# Side-chain substitutions in a minibinder against a t-SNARE coiled-coil homology domain

A largely helical surface that mixes greasy side chains with acids and bases poses a chemical problem: a binder must cover the nonpolar patches without stranding the charges between them. The target here, a t-SNARE coiled-coil homology domain-containing protein from Candidatus Falkowbacteria, presents such a surface. All structures and binding outcomes below come from computational prediction, and none from experiment.

Target sequence: MENTHPTIQDVLQAVNATTESTNKQFAQIQEQFNDVLQSVNTASELTQKQFDHVQEQFDHVQGQFDQMQGQITEINETMATKADLADLVTKDYLDNKLADLRGDLVVLTRKEDTKLKKLVDILTTKNLLSPEEKEVIFALEPFPKTRL

Starting binder, 69 residues: LEELRRMFETMKMRFELLRGFAQSKADAIEDSGDESPEAQGNLRLLKSVAQIAADDARMYQDFLDALSN

Here is the predicted structure of the unmutated complex.
Amino acid sequence: MENTHPTIQDVLQAVNATTESTNKQFAQIQEQFNDVLQSVNTASELTQKQFDHVQEQFDHVQGQFDQMQGQITEINETMATKADLADLVTKDYLDNKLADLRGDLVVLTRKEDTKLKKLVDILTTKNLLSPEEKEVIFALEPFPKTRL
Amino acid sequence: LEELRRMFETMKMRFELLRGFAQSKADAIEDSGDESPEAQGNLRLLKSVAQIAADDARMYQDFLDALSN
């Protein structure tokens, strides 16, 4: 006789409580993943703006190269005296701009590396990416130690 | 600029690998027909990651193309 525990009512209450708790946990997990994904999307949008800025800097440098080439051509046609001064100033200016661009590109690429690691961590945490697949990705090192 | 080209080529390849792995797992879920909430959540996540990786790989390819011209 069911004068002890549990009754059928007790079992149904436990099943309902477990189901409710499981559904709540699934909703919380989904919300957490959506929040992380939204953060990655925001970082991707900021990275896109930085890519656009780099493209503008490339266009600027290309325009200055074209300008410098035209100056060199004109100097070659008239005589060498002014070319010495123009060459020195133009080279220093261009070298500085290229160094700034290189620095911006390295910073941008390091931020992209961080984003990649976060995406891999999200998938690995959910067992959607194997440790071997993770290792295949990270064997490709973009910074000096993986010199191809 | 040669060092920068190599850096961008490597980053492009990394994102292409991530896209390929994410898309393969997404395709497996779709082919299985699993309609459970967990499988569908994983499918959405995998497709989002694949799209992000594809967009980033494309940005690096566009930059590499610009460096070649």
């Amino acid at each position: 006789m069911e004068n002890t525990h549990p009754t059928i009512q007790d079992v149904l209450q436990a099943v309902n409580a477990t189901t409710e708790s499981t559904n709540k946990q699934f909703a919380q997990i989904q919300e957490q993943f959506n929040d992380v994904l939204q953060s990655v999307n925001t970082a991707s949008e900021l990275t896109q703006k930085q890519f656009d800025h780099v493209q503008e800097q490339f266009d600027h440098v290309q325009g200055q190269f074209d300008q410098m080439q035209g100056q060199i051509t004109e100097i070659n046609e008239t005589m060498a005296t002014k070319a010495d001064l123009a060459d020195l100033v133009t080279k220093d200016y261009l070298d500085n701009k290229l160094a700034d661009l290189r620095g911006d590109l390295v910073v941008l690429t390091r931020k992209e590396d961080t984003k990649l690691k976060k995406l891999v961590d999200i998938l690995t945490t959910k067992n959607l990416l194997s440790p071997e697949e993770k290792e295949v990705i990270f064997a490709l090192e973009p910074f000096p130690k993986t010199r191809l | 600029l040669e060092e920068l080209r190599r850096m961008f080529e490597t980053m492009k390849m990394r994102f292409e690998l991530l896209r390929g792995f994410a898309q393969s797992k997404a395709d497996a879920i779709e082919d299985s027909g699993d309609e459970s909430p967990e499988a569908q959540g994983n499918l959405r996540l995998l497709k989002s990651v694949a799209q992000i990786a594809a967009d980033d790989a494309r940005m690096y390819q566009d930059f590499l193309d610009a460096l070649s011209n």

The binder meets the target with two helices. Each round makes substitutions in the running best, initially the starting binder, and is compared with it. Substituted positions always belong to the binder.

## 1. R14E, F15L, S48N and L67F

R14E, F15L, S48N and L67F are together predicted to be tolerated, and the running best stays as it is. In helix 1, R14 forms salt bridges with target D113 and E141, whereas E14 sets a negative charge beside D113. L15 keeps the contact with target L116 and adds E112. In helix 2, N48 only grazes target L37, and F67 preserves the contact with target F58. Small gains, such as binder L18 reaching target V120, may offset the lost salt bridges.

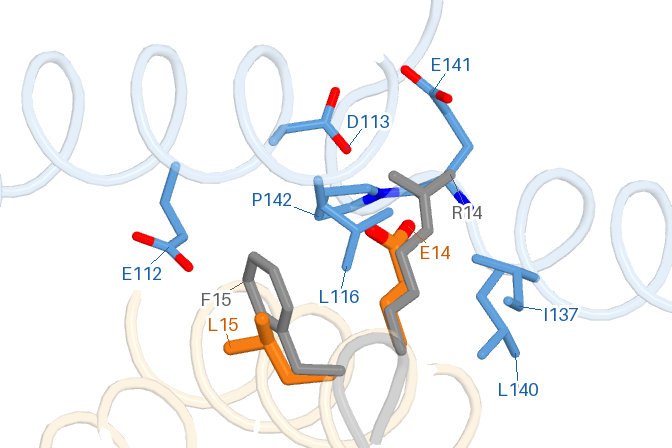
R14E and F15L near target E112, D113, L116 and E141, with old side chains gray, new ones orange and target residues blue. Each close-up shows one of several predicted models, with close polar atoms joined by dashes; the text follows the consensus of the predictions, so the two can differ.

## 2. M13F and R14L

With M13F and R14L, predicted binding is reduced. F13 rests against target L140, which methionine hardly reaches. L14 retains nonpolar contact with target L116, I137 and L140, but cannot reproduce arginine's salt bridges or its hydrogen bonds to the backbone of I137 and L140. Those losses are the likelier cause, although the two changes are not separated.

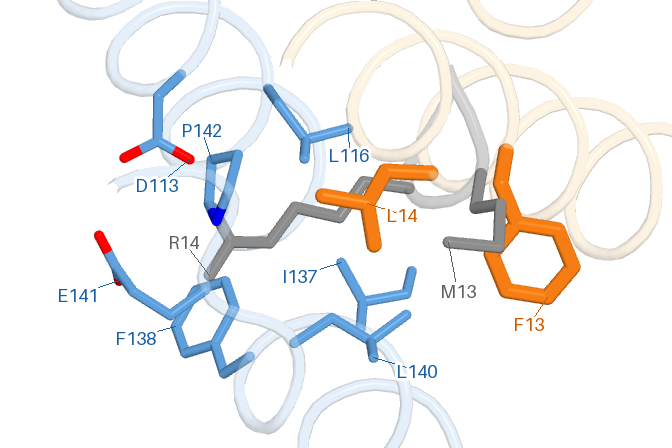
R14L and M13F near target D113, I137, L140 and E141.

## 3. L4G and F8Y

The pair L4G and F8Y is predicted to be damaging. Both original residues, early in helix 1, lie against target L105. Y8 keeps that contact, while G4 has no side chain to offer. Glycine also tends to destabilize helices, and tyrosine brings a hydroxyl toward a nonpolar partner, so either could contribute.

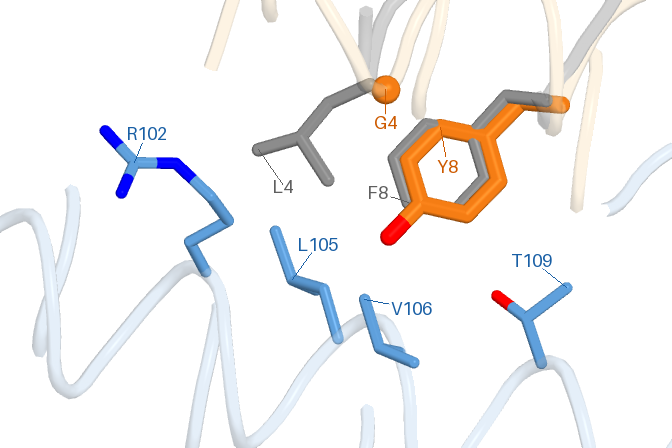
F8Y and L4G near target R102, L105, V106 and T109.

## 4. E3H, F8W, R14H and L46V

Combining E3H, F8W, R14H and L46V reduces predicted binding. H14 still hydrogen-bonds to the target backbone but forms no salt bridges, and binder K25 loses its own with target E133. The shorter V46, in helix 2, keeps target L128 but lets go of L123, and H3 gives up a marginal contact with target R102. A new hydrogen bond from W8 to target T109 apparently does not compensate.

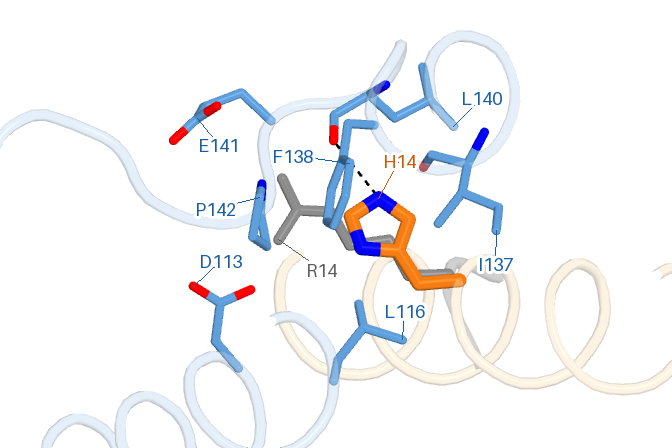
R14H near target D113, I137, L140 and E141.

## 5. R14E, F21W, F63Y and L67M

R14E, F21W, F63Y and L67M are predicted to be damaging as a set. E14 finds a salt bridge with target K117 but remains near the acidic D113. W21, in helix 1, loses target L129. Late in helix 2, Y63 trades target V54, F58 and L105 for contact with F51 and hydrogen bonds to the target backbone, while M67 leaves F58. Nonpolar contact thins in several places, so no single cause can be assigned.

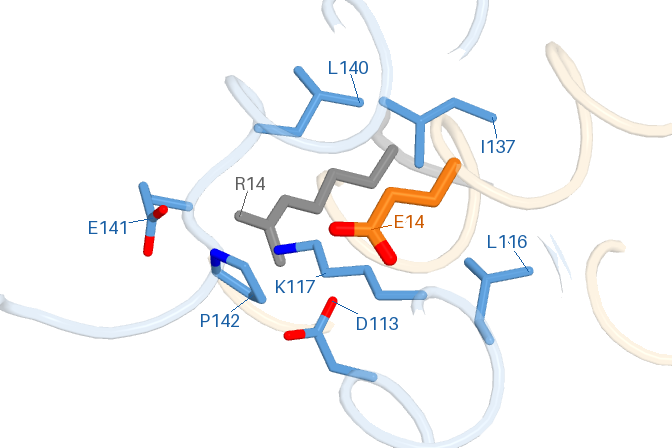
R14E near target D113, L116, K117 and L140.

## 6. A22T and F63L

With A22T and F63L, predicted binding is improved, and this design becomes the running best. T22, in helix 1, only brushes target L123, as alanine does. L63 gives up the phenylalanine's contacts with target V54, F58 and L105, while nearby binder M59 and Y60 gain target E112 and T109, respectively. The smaller residue may let helix 2 settle differently, but the contacts do not clearly explain the gain.

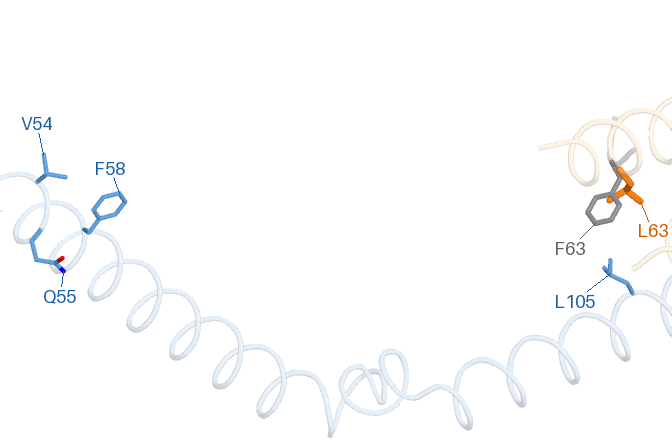
F63L near target V54, Q55, F58 and L105.

## 7. R14E

R14E alone is predicted to be damaging. In the running best, R14 pairs with target D113 and hydrogen-bonds to the backbone of target I137, F138 and L140. Glutamate loses these polar interactions and places a like charge near D113. The site therefore appears to prefer a positively charged hydrogen-bond donor. The neutral result of round 1 may reflect its accompanying substitutions or its different background.

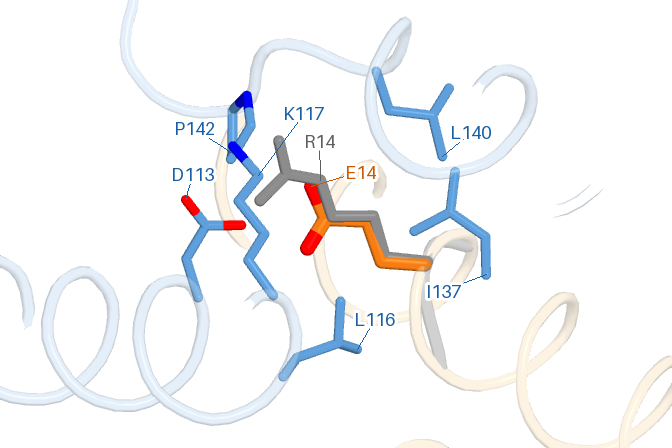
R14E near target D113, K117, I137 and L140, with the old binder superimposed on the new pose.

## 8. D56M

Predicted binding is reduced by D56M. D56, in helix 2, forms a salt bridge with target K115 despite lying near the acidic E112. Methionine removes both attraction and repulsion, touching target I29 and E112 instead. The salt bridge seems worth more than the relief, although helix 1 also loses contacts, including binder L4 with target L105 and binder K25 with target E133.

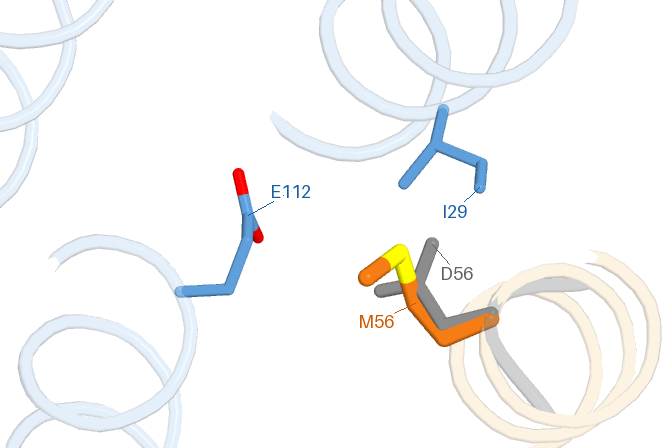
D56M near target I29 and E112, with the old binder superimposed on the new pose.

## 9. M7Y, M13V, F21N and M59K

M7Y, M13V, F21N and M59K together are predicted to be severely damaging. No reliable complex is modelled, so only the old contacts offer clues. M7 sits among target V106, T109, P142 and F143, where a rigid tyrosine may not fit. F21 covers target L129, V136 and I137, a greasy patch poorly suited to asparagine. The contacts of M13 with target L140 and M59 with target E112 are also at stake.

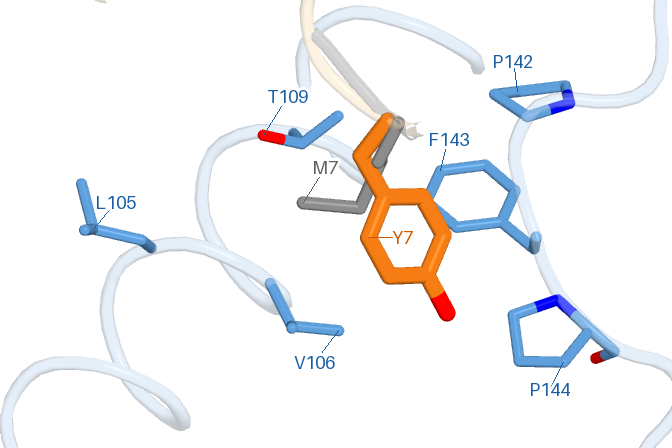
M7Y near target V106, T109, P142 and F143, with the variant superimposed on the earlier design's pose.

## 10. L1F and R14W

After L1F and R14W, predicted binding is sharply reduced, and the binder's placement becomes uncertain. L1, at the binder's tip, makes only glancing contact with target R102. R14 is far more engaged, and a bulky, neutral tryptophan cannot pair with target D113. Position 14 is thus the stronger suspect, though it is not tested alone here.

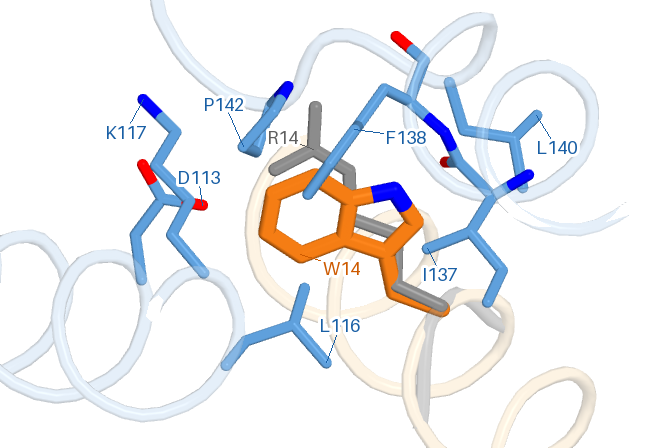
R14W near target D113, L116, I137 and L140, with the variant superimposed on the earlier design's pose.

## 11. R14E, F21Y, I52M and M59F

The combination of R14E, F21Y, I52M and M59F is predicted to be damaging. E14 again faces target D113 without arginine's polar bonds. Y21 keeps most of the phenylalanine's contacts but loses target V136. In helix 2, M52 stays as peripheral as isoleucine, and F59 loses target E112. Since R14E alone reduces predicted binding, the result says little about the other three.

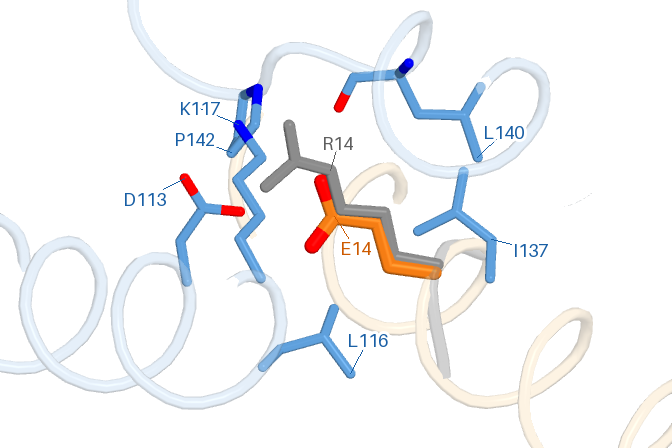
R14E near target D113, L116, I137 and L140, with the old binder superimposed on the new pose.

## 12. L4F and R14E

L4F with R14E greatly reduces predicted binding, and no dependable pose emerges. The drop exceeds that of R14E alone in the same background, which implicates L4F, at least in this pairing. L4 lies against target L105, and a larger ring may disturb that end of helix 1 while its middle lacks the arginine.

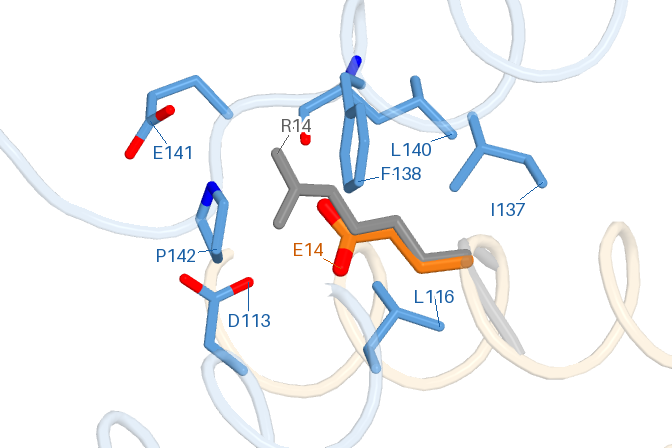
R14E near target D113, I137, L140 and E141, with the variant superimposed on the earlier design's pose.

## 13. F15W

F15W is predicted to be advantageous and is carried into the running best. F15, in the middle of helix 1, contacts target L116. The larger indole also covers target K115 and L119 and donates a hydrogen bond to E112. Binder L18 shifts from target L116 and L119 to V120. Because the substitution is made alone, the gain belongs to it, probably through broader coverage of this target helix.

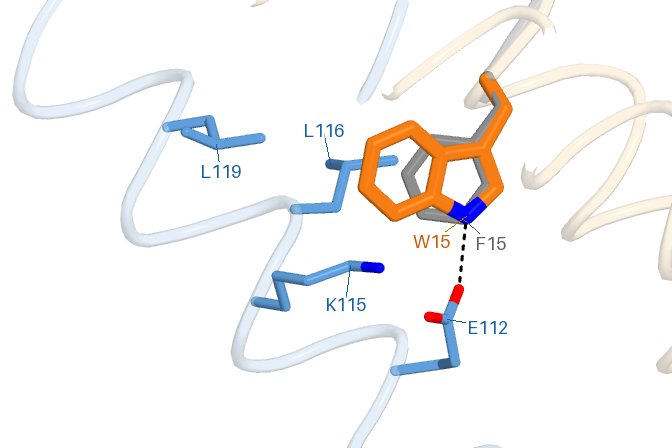
F15W near target E112, K115, L116 and L119, with the old binder superimposed on the new pose.

## 14. L1Y, M7S, L18F and A66F

Together, L1Y, M7S, L18F and A66F are predicted to be highly damaging, leaving no credible model of the complex. Serine is too short to replace M7 against target V106, P142 and F143, and phenylalanine may crowd the space L18 occupies between target V120 and I137. L1 and A66 lie at the margins, near target R102 and Q55, making them less likely causes.

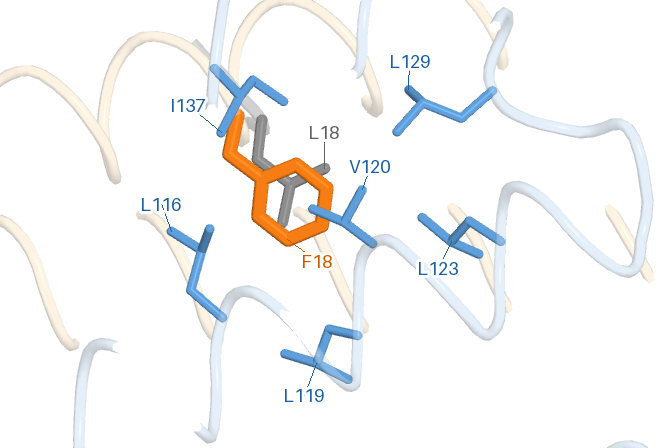
L18F near target L116, L119, V120 and I137.

## 15. L4F, L18W, E38R and D56A

Predicted binding is greatly reduced by L4F, L18W, E38R and D56A, and the pose cannot be trusted. Large rings replace the leucines that meet target L105 and target V120 and I137. In helix 2, A56 cannot form the salt bridge with target K115, and R38 reverses the charge of a residue touching target F26. Any of these could contribute.

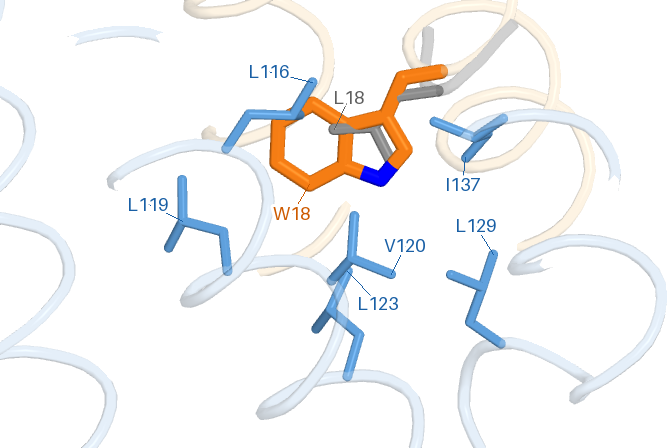
L18W near target L116, L119, V120 and I137.

## 16. K25R, S48A, A57I and Y60F

K25R, S48A, A57I and Y60F improve predicted binding, and all four enter the running best. R25, late in helix 1, keeps the salt bridge with target E133 and adds hydrogen bonds to the backbone of target N127 and L128, a natural role for a guanidinium group. In helix 2, A48 keeps target L37, F60 keeps T109 and E112 but loses F51, and I57 makes no lasting contact.

Elsewhere, binder E3 gains a salt bridge with target R102, and binder I52 settles against target L119. W15 loses its hydrogen bond to target E112, suggesting that this bond is dispensable. R25 is a plausible contributor, but no substitution is isolated.

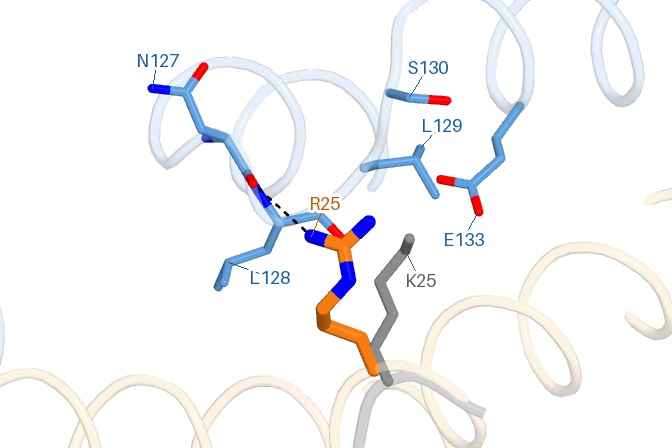
K25R near target N127, L128, L129 and E133.

## 17. E3N and L18K

E3N and L18K are predicted to be strongly damaging. N3 loses the salt bridge with target R102. K18 still contacts target V120 and I137 and adds L119, but brings a charge into nonpolar surroundings. The cost of stripping water from that charge probably matters more, since earlier running bests do without the E3 salt bridge.

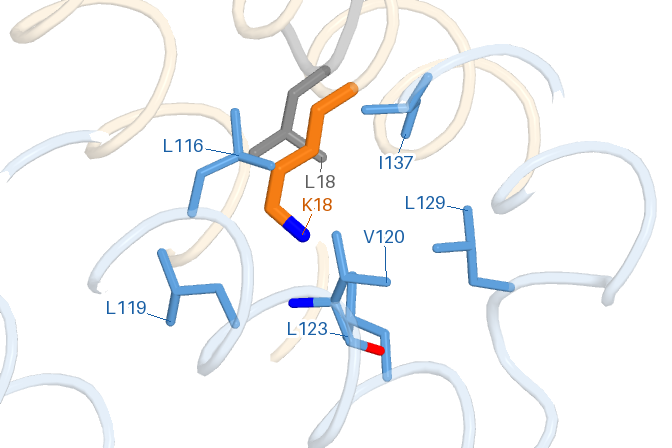
L18K near target L119, V120, L123 and I137.

## 18. E16Q and S68N

With E16Q and S68N, predicted binding is essentially unchanged, and neither is carried forward. Position 16 in helix 1 and position 68 in helix 2 make no persistent target contact before or after, consistent with their accepting mild polar exchanges. Binder L67 loses target F58 at no evident cost.

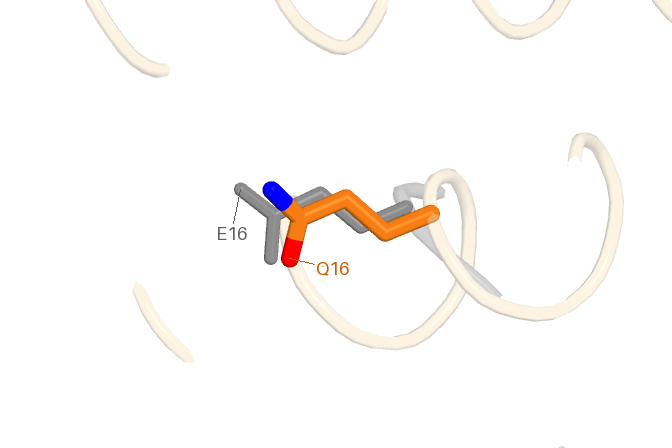
E16Q, with no target residue close enough to be drawn.

## Final design and preferences of the site

The best design overall is that of round 16, carrying F15W, A22T, K25R, S48A, A57I, Y60F and F63L. Its predicted binding is much improved over the start, and its interface is modelled with confidence.

Final binder: LEELRRMFETMKMRWELLRGFTQSRADAIEDSGDESPEAQGNLRLLKAVAQIAADDIRMFQDLLDALSN

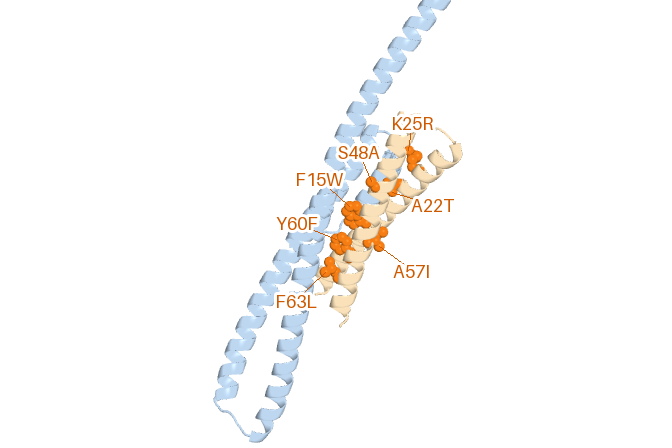
The whole final complex, with the target pale blue, the binder pale orange and side chains that differ from the start as orange spheres.

The predictions favor an interface carried mainly by helix 1. The clearest preferences, each tested alone, are arginine at binder position 14, facing target D113 and the backbone around I137 to L140; tryptophan at 15, covering target K115, L116 and L119; and, on helix 2, aspartate at 56, paired with target K115.

With less certainty, because they change only in combination, the predictions favor leucine at 4 against target L105, methionine at 7 beside P142 and F143, leucine at 18 between V120 and I137, and phenylalanine at 21 over L129, V136 and I137. Arginine at 25 suits target E133 and the neighboring loop backbone. Binder L45, V49 and F60 supply nonpolar support from helix 2.

The predictions argue against replacing R14 with acidic or neutral residues, removing the acid at 56, placing charge or large rings at 18, and markedly shrinking or enlarging the side chains at 4 and 7. Added bulk is favored at 15, where the target appears to have room, but not as a general way to fill this interface.